The target was a bacterial sporulation protein, possibly a single domain of it.

Target sequence: MNNCFTQTVSEICGLEATTLITGYKYSVYNGHAVVVEGHKGIAVYNDCNVCFSLKKGKLAVKGSSLSVRCLEKDFAVIVGNIASVAVDNG

Starting nanobody, numbered sequentially along the chain: QVQLQESGGGLVQAGGSLRLSCAVSGSIYRFLEVGWYRQAPGKQREFVASIKNSGSTSYRDSVKGRFTISRDNAKNTVYLQMNSLKPEDTAVYYCNALVQSIDEPDWLRLYWGQGTQVTVSS

All structures and binding effects described here were predicted by a model, not measured.

## Mutant 1: Leu98Gly

Per the model, binding after Leu98Gly in CDR3 fell sharply relative to the starting design, which remained the reference. The binder's Leu98 had rested against target Tyr45 and Val68, and the mutant could not be placed reliably. Removing the side chain probably emptied a hydrophobic part of the interface.

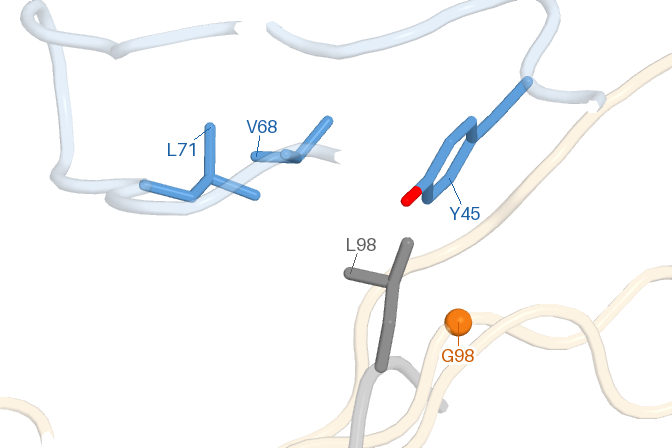
Leu98Gly near target Tyr45, Val68 and Leu71, with the old side chain gray, the new one orange and target residues blue. In every panel, a dashed line is a polar contact in that particular model; the description keeps to bonds found in a majority of the models.

## Mutant 2: Leu108Met

With Leu108Met in CDR3, predicted binding went up, and this mutant became the reference. Leucine had contacted target Ile42, while methionine reached Tyr45 as well. Its longer, flexible side chain may have bridged the two more easily in this setting.

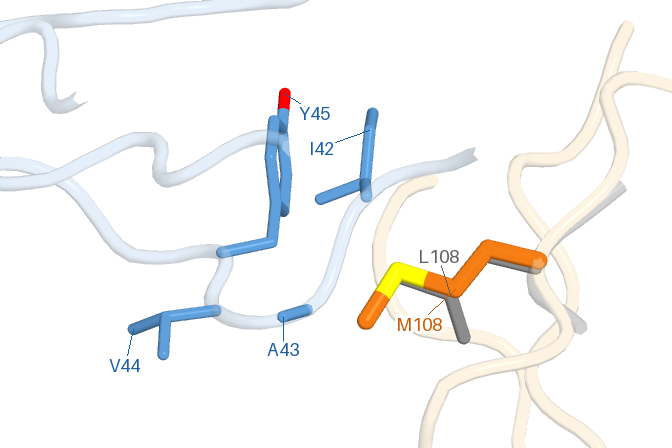
Leu108Met beside target Ile42, Ala43, Val44 and Tyr45.

## Mutant 3: Leu98Tyr, Arg109Ile

The mutant carrying Leu98Tyr and Arg109Ile, both in CDR3, was predicted to be a far worse binder than the reference. No dependable complex emerged. Binder Arg109 had only grazed target Leu71, whereas Leu98 lay against Tyr45 and Val68. Crowding by the tyrosine ring was plausible, but the two replacements could not be separated.

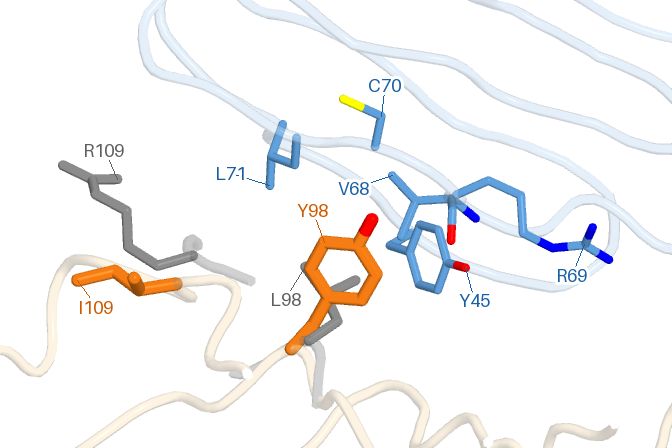
Leu98Tyr and Arg109Ile laid onto the reference pose, near target Tyr45, Val68, Arg69, Cys70 and Leu71.

## Mutant 4: Glu33Leu

As for Glu33Leu in CDR1, computed binding suffered badly. The glutamate had hydrogen-bonded to target Tyr45 and Ser67, and the mutant's position on the target was uncertain. Leucine cannot accept hydrogen bonds through its side chain, so it likely left both hydroxyl groups without their partner.

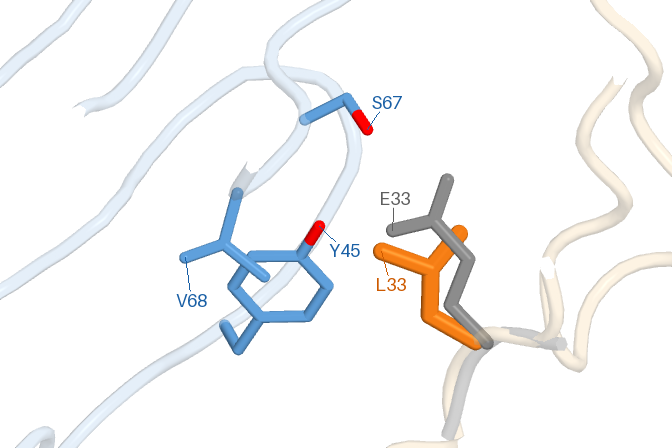
Glu33Leu laid onto the reference pose, with target Tyr45, Ser67 and Val68.

## Mutant 5: Leu98Trp

The model suggested that Leu98Trp severely hindered recognition of the target. Leucine's contacts with target Tyr45 and Val68 gave way to no well-defined binding mode. Since glycine had also fared poorly, this site appeared to need a particular size and shape, with too little room for an indole ring.

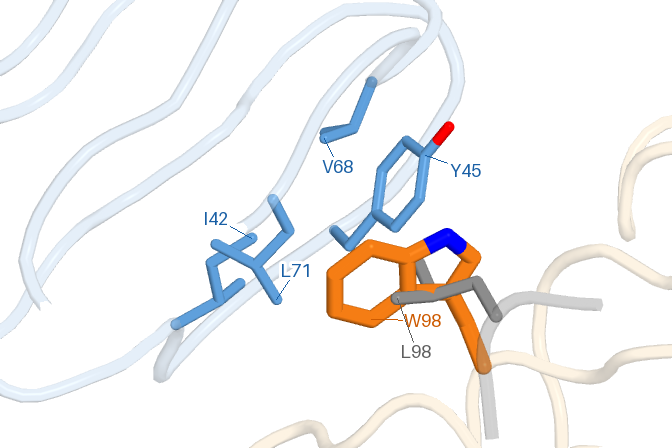
Leu98Trp among target Ile42, Tyr45, Val68 and Leu71.

## Mutant 6: Ser50Phe, Ser56Tyr, Leu98Ile

Placed in the reference, Ser50Phe and Ser56Tyr in CDR2 together with Leu98Ile were predicted to be highly unfavorable to binding. Binder Ser50 had brushed target Ser67, Ser56 had hydrogen-bonded to Asp47, and Leu98 had met Tyr45 and Val68. The mutant did not dock convincingly. Either new ring, or isoleucine's branching near the backbone, could have been responsible.

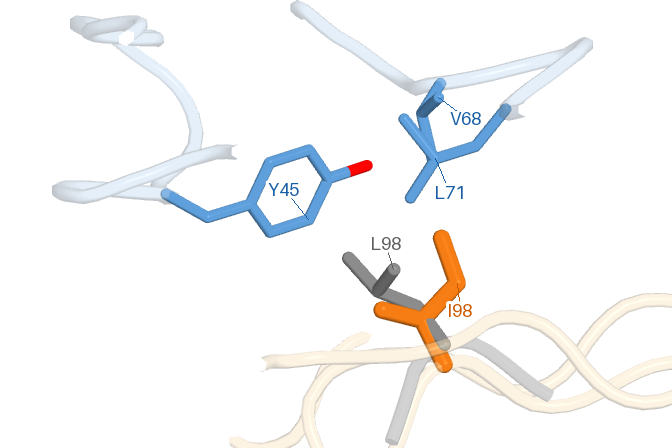
Leu98Ile laid onto the reference pose, with target Tyr45, Val68 and Leu71.

## Mutant 7: Lys52His

After Lys52His in CDR2, modelled binding moved steeply downward. The lysine had lain along target Tyr45 and Asp47, forming a salt bridge with Asp47 and a hydrogen bond to the Leu66 backbone. Histidine, shorter and mostly uncharged, presumably could not reproduce these links, and no reliable arrangement was found.

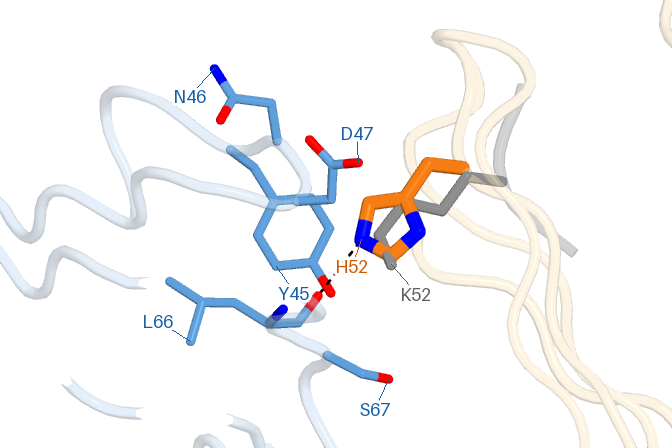
Lys52His near target Tyr45, Asn46, Asp47, Leu66 and Ser67.

## Mutant 8: Leu110Asn

With Leu110Asn in CDR3, predicted binding went down. The leucine had covered target Cys70 and Leu71, and the mutant's placement was left in doubt. A small polar amide was probably a poor match for that nonpolar patch.

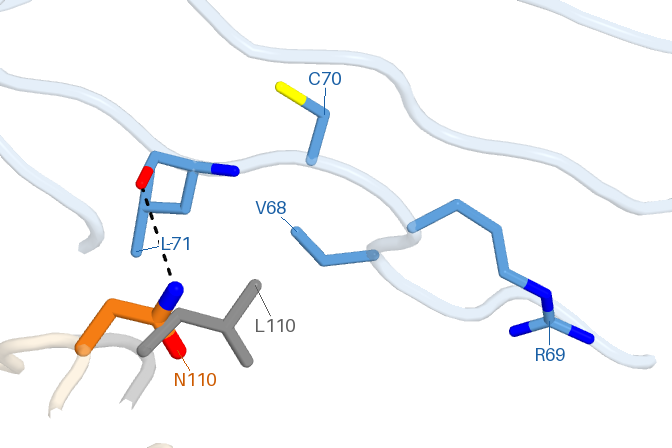
Leu110Asn beside target Val68, Arg69, Cys70 and Leu71.

## Mutant 9: Glu33Tyr, Asp106Ile, Arg109Thr

The mutant combining Glu33Tyr with the CDR3 replacements Asp106Ile and Arg109Thr was a much poorer binder than the reference in the model. It had no trustworthy pose. Binder Asp106 had only skimmed target Ile42 and Ala43, as Arg109 had Leu71. Losing the glutamate that bonded to target Tyr45 and Ser67 was the likeliest cause, given mutant 4, though it was not isolated here.

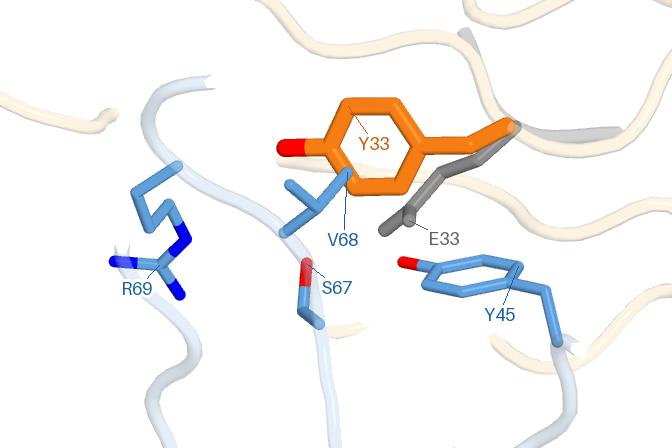
Glu33Tyr laid onto the reference pose, with target Tyr45, Ser67, Val68 and Arg69.

## Mutant 10: Ser58Phe, Trp107His, Leu110Met

In the case of Ser58Phe in CDR2 with Trp107His and Leu110Met in CDR3, predicted binding improved, and all three entered the reference. Neither Ser58 nor Trp107 had kept steady contact with the target in the previous reference. Now Phe58 lay over target Ser65 and Ser67, and His107 hydrogen-bonded to the Lys40 backbone. Met110 met target Val68 and Leu71, where leucine had met Cys70 and Leu71.

Further hydrogen bonds appeared from binder Tyr37 to the target Arg69 backbone, from binder Ser54 to target Asp47, and between the backbones of binder Met108 and target Ile42. Binder Lys52 lost its close packing with Asp47. The broader interface probably helped, but no single replacement could be credited.

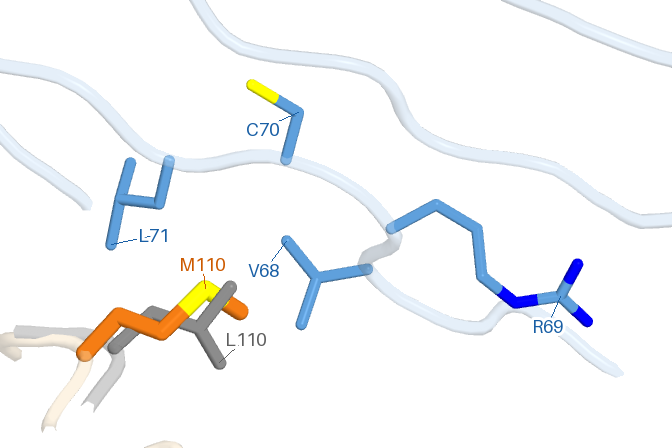
Leu110Met beside target Val68, Arg69, Cys70 and Leu71.

## Mutant 11: Phe58Leu, Met108Val

The model indicated that Phe58Leu with Met108Val hindered recognition. Leu58 kept target Ser65 but lost Ser67. Val108 kept Ile42 but lost Val44, Tyr45 and the backbone hydrogen bond. Elsewhere, binder Ser54 released target Asp47 and Leu98 released Val68, while Lys52 and Met110 gained contact with Asp47 and Cys70, respectively. Both smaller side chains seemed to cover too little surface, though their shares were unresolved.

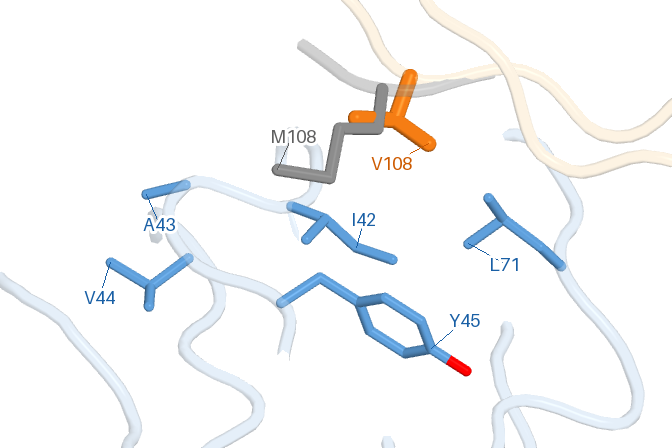
Met108Val near target Ile42, Ala43, Val44, Tyr45 and Leu71.

## Mutant 12: Leu32Phe, Met108Leu

Leu32Phe in CDR1 together with Met108Leu appeared favorable to predicted binding, and both were carried into the reference. Phe32 met target Tyr45 as leucine had, perhaps with better ring-to-ring contact. Leu108 gave up target Val44 but retained Ile42, Tyr45 and the backbone hydrogen bond.

Binder Glu33 gained a hydrogen bond to the target Val68 backbone, His107 traded its Lys40 bond for contact with Gly41 and Ile42, and Asp106 drew away from Ala43. Although this pair reversed mutant 2, it did not show that leucine itself was preferable at 108.

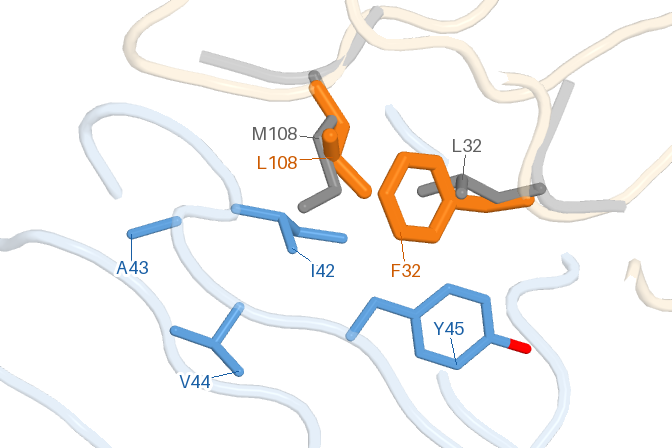
Met108Leu and Leu32Phe with target Ile42, Ala43, Val44 and Tyr45.

## Mutant 13: Gln100Arg

Per the model, binding after Gln100Arg in CDR3 dropped far below that of the reference. The glutamine had no steady partner on the target, yet the mutant could not be positioned with confidence. The contacts did not explain this result.

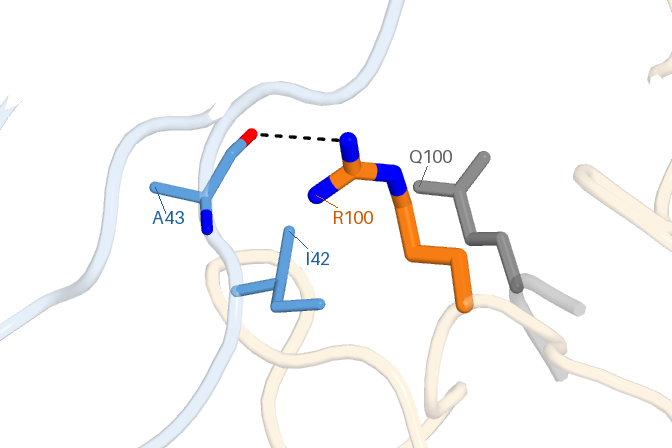
Gln100Arg near target Ile42 and Ala43.

## Mutant 14: Asp106Glu

With Asp106Glu, predicted binding stayed about the same, and the reference kept its aspartate. Both residues made only glancing contact with target Ile42 and Ala43. Lengthening an acidic side chain at the rim of the interface apparently mattered little.

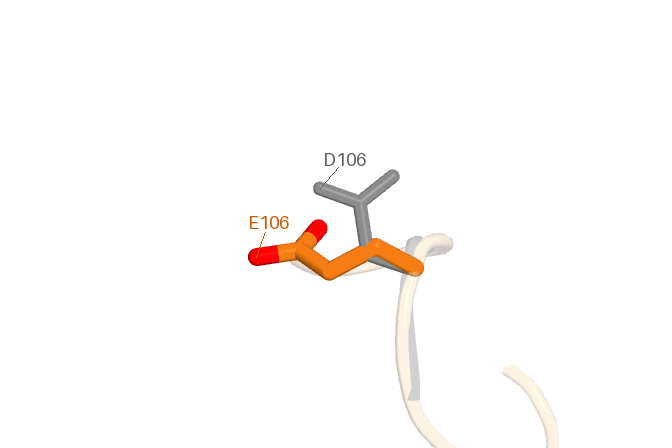
Asp106Glu, with no target residue close enough to be drawn.

## Mutant 15: Ser54Phe, Phe58Leu

The mutant with Ser54Phe and Phe58Leu, both in CDR2, was computed to be a far weaker binder than the reference. Phe54 lost serine's hydrogen bond to target Asp47 and found no steady substitute. Leu58 merely grazed target Ser65, Ser67 and Arg69. Binder Tyr37 exchanged its hydrogen bond to the Arg69 backbone for simple contact, and Glu33 moved against Tyr45. Both replacements plausibly contributed.

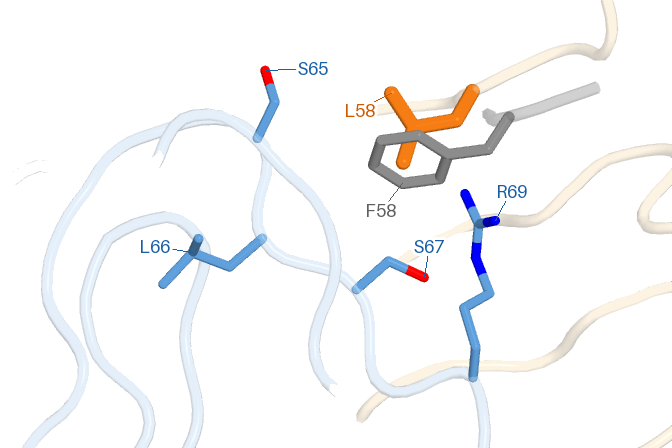
Phe58Leu near target Ser65, Leu66, Ser67 and Arg69.

## Mutant 16: Phe58Ile

As for Phe58Ile, modelled binding suffered. Phenylalanine had rested on target Ser65 and Ser67, while isoleucine only brushed these and Arg69. Added contact between binder Glu33 and target Tyr45 did not compensate. This single replacement isolated the value of Phe58, whose flat ring probably covered the small serines better than a branched aliphatic chain.

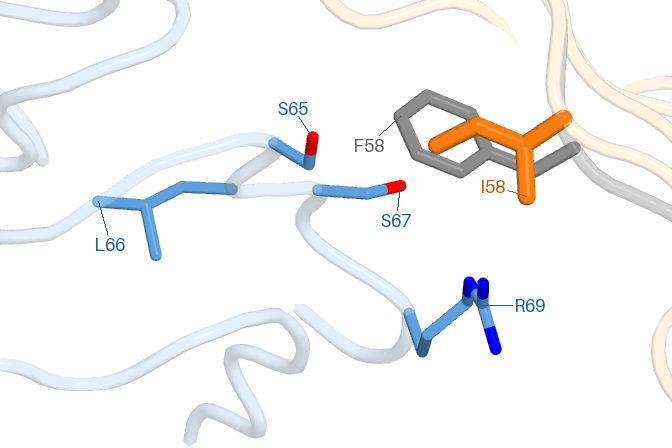
Phe58Ile near target Ser65, Leu66, Ser67 and Arg69.

## Mutant 17: Ser56Arg, Phe58Asn, Ile102Leu

The model suggested that Ser56Arg, Phe58Asn and the CDR3 replacement Ile102Leu together impaired recognition. Arg56 formed a salt bridge with target Asp47, where serine no longer had a steady contact. However, Asn58 left target Ser65 and Ser67 and only grazed Arg69, and binder Glu33 lost its packing with Ser67 and its bond to the Val68 backbone. Neither residue at 102 engaged the target steadily. The new salt bridge apparently could not offset the losses.

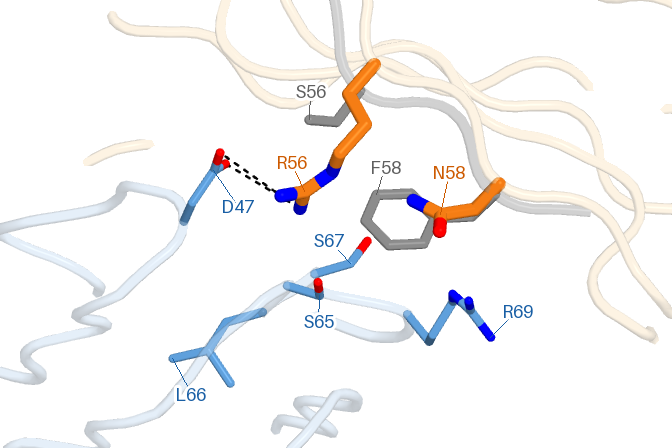
Phe58Asn and Ser56Arg with target Asp47, Ser65, Leu66, Ser67 and Arg69.

## The resulting design

Mutant 12 was the best overall. It differed from the start by Leu32Phe, Ser58Phe, Trp107His and Leu110Met and was predicted to bind far better, with moderate confidence in the modelled interface.

Final sequence: QVQLQESGGGLVQAGGSLRLSCAVSGSIYRFFEVGWYRQAPGKQREFVASIKNSGSTFYRDSVKGRFTISRDNAKNTVYLQMNSLKPEDTAVYYCNALVQSIDEPDHLRMYWGQGTQVTVSS

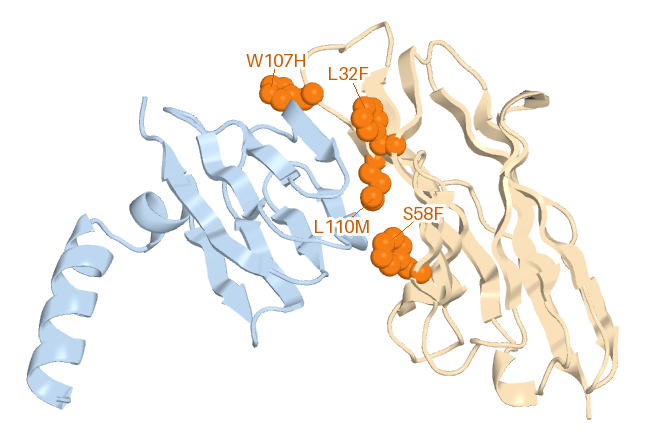
The whole final complex, with the target pale blue, the binder pale orange and side chains that differ from the start as orange spheres.

The predictions favored a snug hydrophobic center around target Tyr45 and Val68, filled by binder Leu98 and flanked by Phe32 and by leucine or methionine at 108. Beside it they favored precise polar partners: binder Glu33 for the hydroxyls of target Tyr45 and Ser67, and Lys52 for target Asp47 and the Leu66 backbone, supported by Ser54.

At the edges, they favored the ring of binder Phe58 over target Ser65 and Ser67, and a nonpolar side chain such as Met110 against target Cys70 and Leu71. In the final model, binder His107 lay along target Gly41 to Ala43 and hydrogen-bonded to Ser53, while framework Tyr37 and Phe47 held target Arg69.

The predictions argued against shrinking or enlarging binder Leu98, giving up the carboxylate at 33 or the lysine at 52, and putting a smaller side chain at 58, asparagine at 110 or arginine at 100.